# Interface mutations in a minibinder against a putative restriction endonuclease domain

The starting design is a 65-residue minibinder that rests two helices and an N-terminal loop against its target, a putative restriction endonuclease domain-containing protein. All structures and outcomes described here are computed predictions, plausible but untested by experiment.

Target sequence: MTGPAFKAMSVEEYLRSEENSPVKHEYVAGFIYPLHAQAGVSRTHSAISVNIVATLHPHARKQGCRLHLADMRLRIEERNTFYYPDVMLVCDTDTGSDLAETAPCLLVEILSPSTAQIDRVGKWAMYTALPSLQSYLIVHQDERRVVEYRREGTEWQMREVVQDGELWIDCLEMSLSLEDIFGGVL

Starting binder sequence: GDSMTLEETLEMFKSIKALFQRELAKAKANKEMDKKLKAALIDLYNFMIEFLNKMIASTQRRIAQ

In silico complex, binder last:
């Protein structure tokens, strides 16, 4: 989180404002910040997103989970916050609304090269307020690297998977490999 | 790309905690800021610091194993 918001808004005002905005804004504790998805996204970002969604989608569909690629808001009510994760998976289907999901089991962010480390850790901290969340993946777009934050019992574990390897997606009971993520792209 | 060691991870969390501590101090010292906004920022930075305290403690336990 960097500097103050440009203006203060209620949740209702924020949602109304976002409906017609040409740009998306994250909402944190009553204040908005522009989402930094520059000029849409890079070709690499887009290709990685497609790979991830294409790999997850058959399993999500079989399990009856909702899988979102961008544009769906995540609501973290305890922190009065809305984000737009790059990929979001929700398997507890009696939760959320058309306006926002509230109970993802997987979140994926595709990392912009310029994103400061403080902003990455800050977002992870916010995501841990979600009791449903099992995995949060930070996917690099300049090398085959994924930072995995995974819930194990009452604690979170961080590891990096580089070049080759797999990530276990708990709520779909499947492996997501780095080849699945980066194949044909990096 | 090399994976971070537990010691490197610990130092990263300490460094990020220090950054949040500086932001907290700036917010507390800002006499020009709206009181409601200031209170919200202070709460947010305290939450971030407490999260980092937990991660630091967890990482220290793993190193000690």
């Amino acid at each position: 989180m960097t500097g103050p918001a440009f203006k203060a808004m209620s949740v209702e005002e924020y949602l109304r404002s976002e409906e017609n905005s040409p740009v998306k804004h994250e909402y944190v504790a009553g204040f908005i910040y522009p989402l930094h998805a520059q000029a849409g996204v890079s070709r690499t970002h887009s290709a990685i997103s497609v790979n991830i969604v294409a790999t997850l989608h058959p399993h999500a569909r079989k399990q009856g989970c909702r899988l979102h690629l961008a544009d769906m808001r995540l609501r973290i009510e305890e922190r009065n916050t809305f984000y737009y994760p790059d990929v979001m998976l929700v398997c507890d289907t009696d939760t959320g609304s058309d306006l926002a999901e509230t109970a993802p089991c997987l979140l994926v962010e595709i990392l912009s090269p310029s994103t400061a480390q403080i902003d990455r850790v800050g977002k992870w901290a916010m995501y841990t307020a979600l009791p449903s969340l099992q995995s949060y993946l930070i996917v690099h777009q300049d090398e085959r690297r994924v930072v995995e934050y995974r819930r194990e019992g009452t604690e979170w574990q961080m590891r990096e998977v580089v070049q080759d390897g797999e990530l276990w997606i708990d709520c779909l009971e499947m492996s997501l490999s780095l080849e699945d993520i980066f194949g044909g792209v990096l | 790309g090399d994976s971070m060691t537990l010691e490197e991870t610990l130092e990263m969390f300490k460094s990020i905690k220090a950054l949040f501590q500086r932001e907290l101090a700036k917010a507390k010292a800002n006499k020009e800021m709206d009181k409601k906004l200031k209170a919200a920022l202070i709460d947010l930075y305290n939450f971030m610091i407490e999260f980092l305290n937990k991660m630091i403690a967890s990482t220290q336990r793993r190193i000690a194993q």

Both binder helices present hydrophobic side chains to a target helix carrying Ile118, Val121, Trp124, Ala125 and Met126. Polar contacts flank this patch. The binder's loop hydrogen-bonds to the target's strand residues Arg145 and Glu160, while its second helix reaches target Arg79, Glu155 and Gln157.

## R62M

As a result of R62M, predicted affinity falls, and the starting design is kept. Binder Arg62, near the end of the second helix, hydrogen-bonds to target Gln157. Methionine lacks arginine's hydrogen-bond donors, a plausible cause, although the variant cannot be placed reliably.

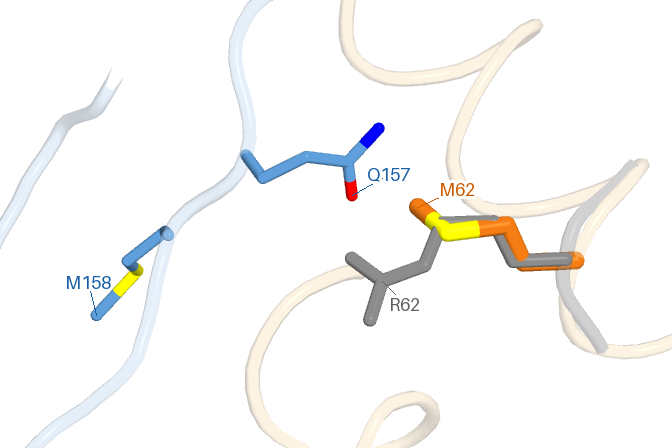
R62M overlaid on the earlier pose near target Gln157 and Met158, with the old side chain gray, the new orange and target residues blue. The close-ups each come from a single predicted structure, whose polar contacts are dashed; the description keeps to bonds found in a majority of the models.

## D2N

Following D2N, the binder is predicted to bind about as tightly as before, and the mutation is not retained. This loop residue bonds to target Arg145 through its backbone, which asparagine does too. Elsewhere, binder Leu41 meets target Phe31, while binder Arg61 loses its salt bridge to target Glu155.

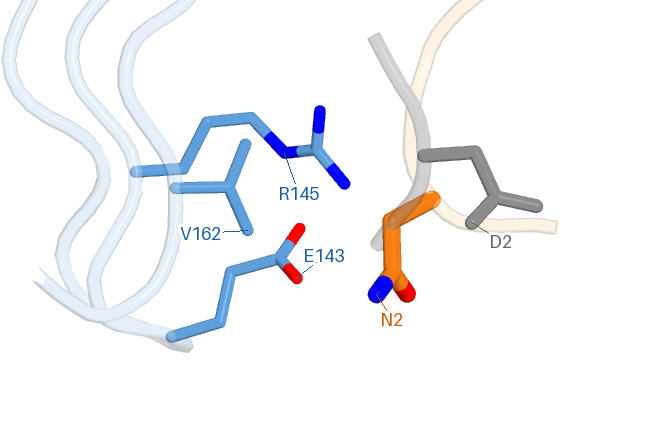
D2N beside target Glu143, Arg145 and Val162.

## L41K and M55Q

Given L41K and M55Q, the model expects greatly improved binding, and this variant becomes the best design so far. In the binder's second helix, Leu41 has no stable partner, and its lysine replacement only grazes target Tyr33. Binder Gln55 lies against target Trp124, as methionine does. Polar side chains may suit these sites better, but the contacts scarcely explain the gain, and neither mutation can be credited alone.

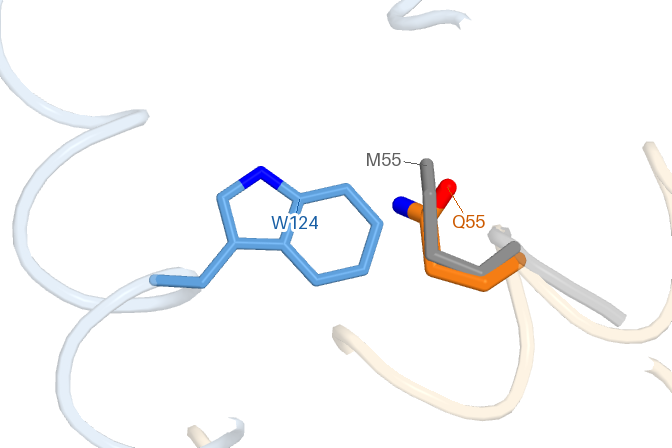
M55Q beside target Trp124.

## F51A

With F51A applied, modelled binding is greatly enhanced, and the mutation is carried forward. Phe51, in the binder's second helix, touches target Trp124, Ala125 and Thr128; alanine keeps Trp124 and Ala125. Although the first helix sheds some packing, new backbone hydrogen bonds join binder Gly1 to target Val162 and Asp164, and binder Ser3 to target Glu160. The smaller side chain may let the whole binder settle more comfortably.

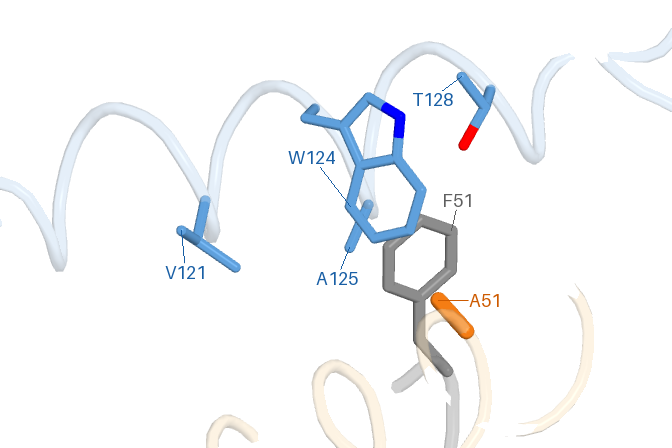
F51A among target Val121, Trp124, Ala125 and Thr128.

## M4K and A51I

As a result of M4K and A51I, much predicted affinity is lost, and both are discarded. Binder Met4 brushes target Met158 and Glu160, whereas lysine finds no lasting partner. Binder Ile51 still meets target Trp124 and Ala125, but its branched side chain may crowd the target helix. The two effects cannot be separated.

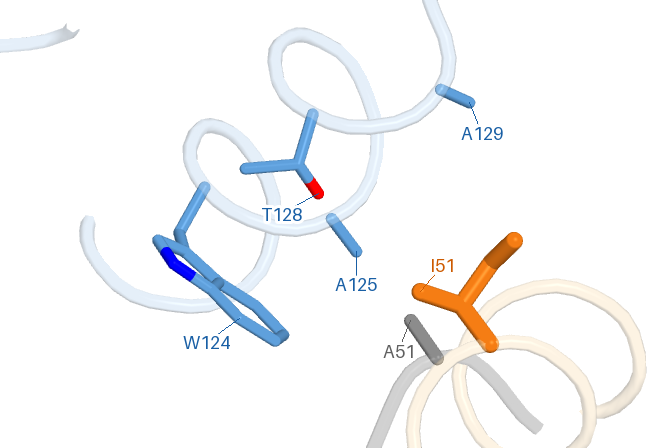
A51I facing target Trp124, Ala125, Thr128 and Ala129.

## F47P

Following F47P, the binder is expected to bind far less tightly, so phenylalanine stays. Binder Phe47 covers target Arg79, Ala125, Met126 and Ala129. The variant's placement is uncertain, but proline removes the aromatic ring and, lacking a backbone amide hydrogen, probably disturbs the second helix.

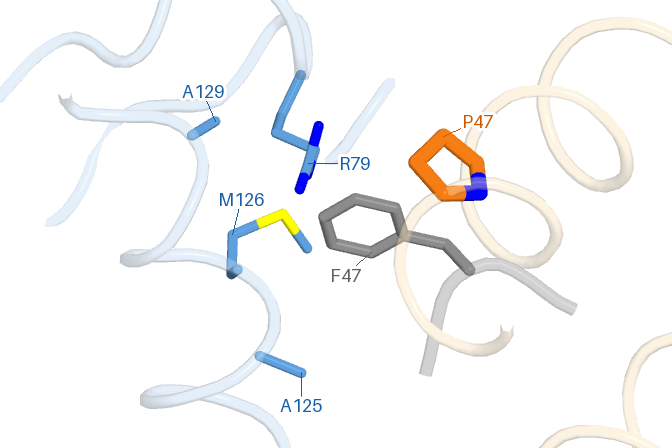
F47P near target Arg79, Ala125, Met126 and Ala129.

## F47W

Given F47W, the model expects sharply diminished binding, and the mutation is dropped. Tryptophan reaches the same target residues as phenylalanine, yet binder Gly1 and Ser3 lose their backbone bonds to the target. The larger ring may shift the binder, at a cost that new packing elsewhere does not repay.

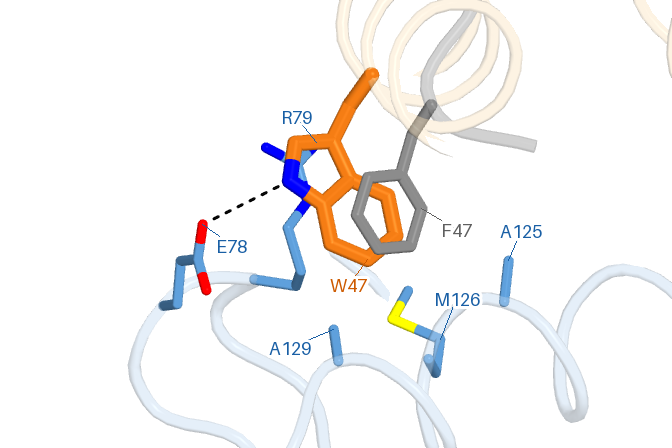
F47W against target Glu78, Arg79, Ala125, Met126 and Ala129.

## A51I and S58Y

With A51I and S58Y applied, predicted binding is reduced, and neither is kept. Binder Ser58, late in the second helix, hydrogen-bonds to target Glu155. Tyrosine exchanges that bond for broader packing across target Glu155, Trp156 and Gln157, while binder Ile51 retains alanine's partners. The missing bond, the added bulk or both could be responsible.

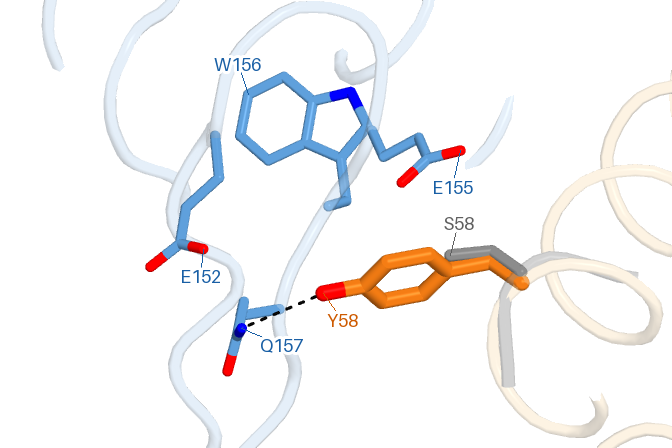
S58Y alongside target Glu155, Trp156 and Gln157.

## A51Y

As a result of A51Y, computed affinity drops steeply, and alanine remains. No dependable bound arrangement emerges. Tyrosine returns a large ring to where alanine meets target Trp124 and Ala125, and together with F51A this suggests that space there is limited.

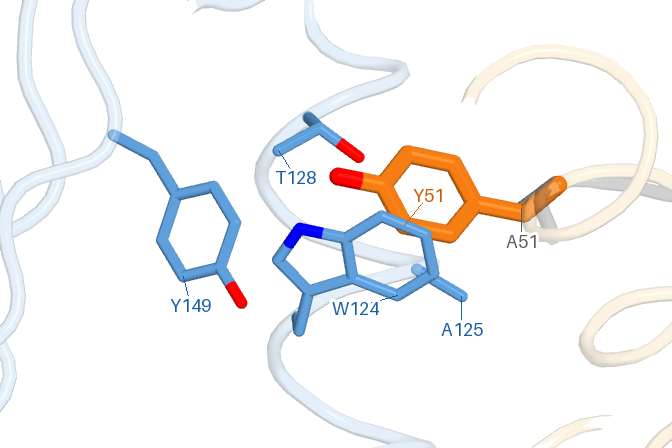
A51Y overlaid on the earlier pose near target Trp124, Ala125, Thr128 and Tyr149.

## G1M

Following G1M, the binder is predicted to bind less tightly, so glycine is retained. The backbone bonds from binder Gly1 to target Val162 and Asp164 vanish, and methionine makes no persistent contact in return. Binder Ser3 also loses its backbone pairing with target Glu160. Glycine's flexibility may help the loop lie along the target strand.

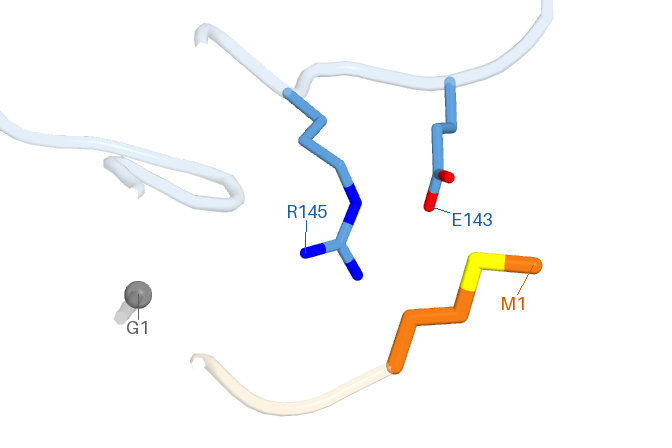
G1M near target Glu143 and Arg145, with the old binder overlaid on the new pose.

## M4K and F47M

Given M4K and F47M, the model expects much weaker binding, and the pair is set aside. Lysine introduces charge where binder Met4 skims target Met158 and Glu160, while flexible methionine replaces the flat ring of binder Phe47 on the target helix. Either could hurt, but the pose is too uncertain to say how.

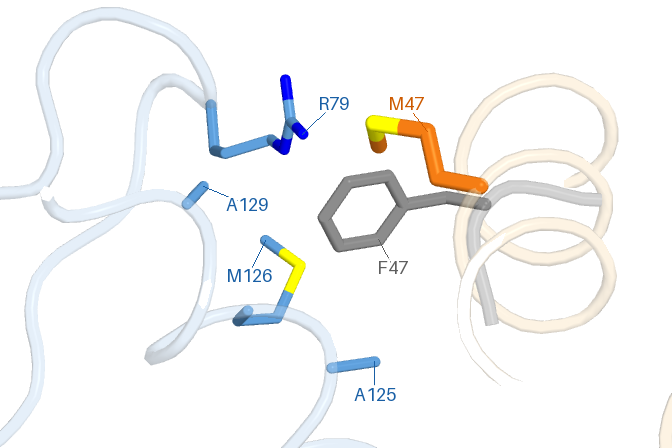
F47M near target Arg79, Ala125, Met126 and Ala129.

## M4T and A40I

With M4T and A40I applied, modelled binding is greatly reduced, leaving the best design so far unchanged. Binder Thr4 gains a hydrogen bond to target Glu160. In the second helix, Ile40 adds target Ala29 to alanine's contact with target Phe31, while binder Leu44 parts from target Met1. Isoleucine may prop the helix away, although these contacts do not establish which mutation is costly.

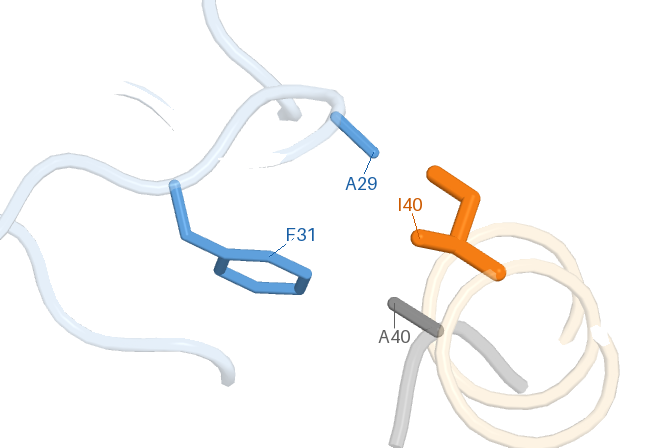
A40I beside target Ala29 and Phe31.

## L44W

As a result of L44W, predicted affinity declines sharply, and leucine is kept. Binder Leu44, in the second helix, rests on target Met1, and tryptophan additionally reaches target Gly122. Binder Ser3 loses its backbone bond to target Glu160, suggesting that, as with F47W, extra bulk disturbs the fit elsewhere.

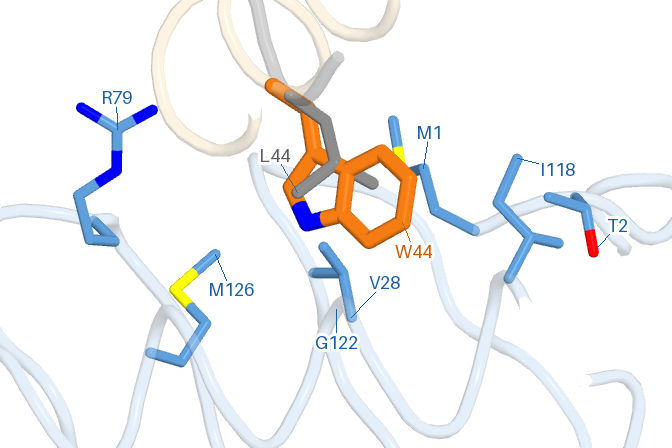
L44W among target residues including Met1, Arg79, Gly122 and Met126.

## T9K

Following T9K, the binder is expected to bind more tightly, making this the best design so far. Thr9, in the binder's first helix, hardly reaches target Met158. The longer lysine lies against that residue and hydrogen-bonds to its backbone, which probably helps anchor the helix. The binder's loop also rearranges: Gly1 trades target Val162 and Asp164 for Arg159, while binder Asp2 and Ser3 gain hydrogen bonds to the backbone of target Glu160.

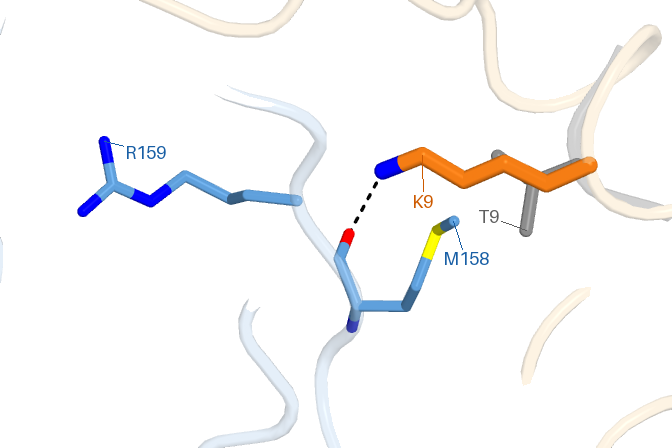
T9K beside target Met158 and Arg159.

## D2L

Given D2L, the model expects diminished binding, and aspartate stays. Binder Asp2 now leans on target Arg159 and bonds to the backbone of target Glu160. Leucine's side chain cannot hydrogen-bond and only brushes target Val162. Binder Gly1 and Ser3 lose bonds too, so a polar residue here may steady the loop, consistent with the earlier tolerance of asparagine.

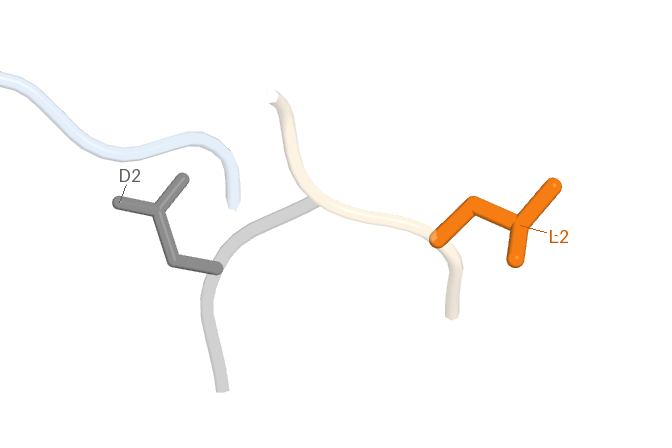
D2L, with the old binder overlaid on the new pose and no target residue near enough to draw.

## The resulting design and what the target favors

The best design overall carries T9K, L41K, F51A and M55Q. It is predicted to bind far better than the start, with a confidently modelled interface.

Final binder sequence: GDSMTLEEKLEMFKSIKALFQRELAKAKANKEMDKKLKAAKIDLYNFMIEALNKQIASTQRRIAQ

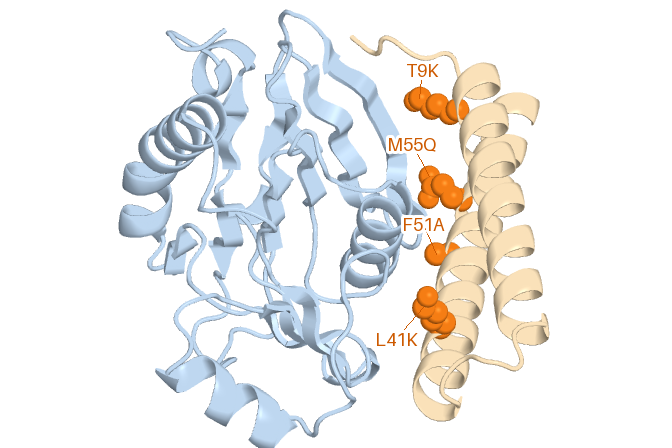
The final complex, with the target pale blue, the binder pale orange and side chains that differ from the start as orange spheres.

The predictions favor a closely sized hydrophobic face against the target helix. On the binder, this means phenylalanine at 47, leucine at 44 and a small alanine at 51, supported by Ile16, Phe20, Met48 and Leu52. Lys41 and Gln55 are favored as a pair, with the glutamine lying on target Trp124 and, in the final complex, bonding to the backbone of target Trp156.

Along the target's strands, the predictions favor hydrogen bonding: a flexible binder Gly1, polar residues at 2 and 3, and a long Lys9 reaching target Met158. Binder Ser58 and Arg61 hold target Glu155, and binder Arg62 holds target Gln157.

The predictions disfavor aromatic rings at binder position 51, tryptophan at 44 or 47, proline at 47, and hydrophobic replacements at 1, 2 or 62. Replacing binder Met4, enlarging Ala40 or Ser58, and introducing Ile51 or Met47 also warrant caution, although these appear only in paired mutations. On this target, additional packing is not by itself a sign of better predicted binding.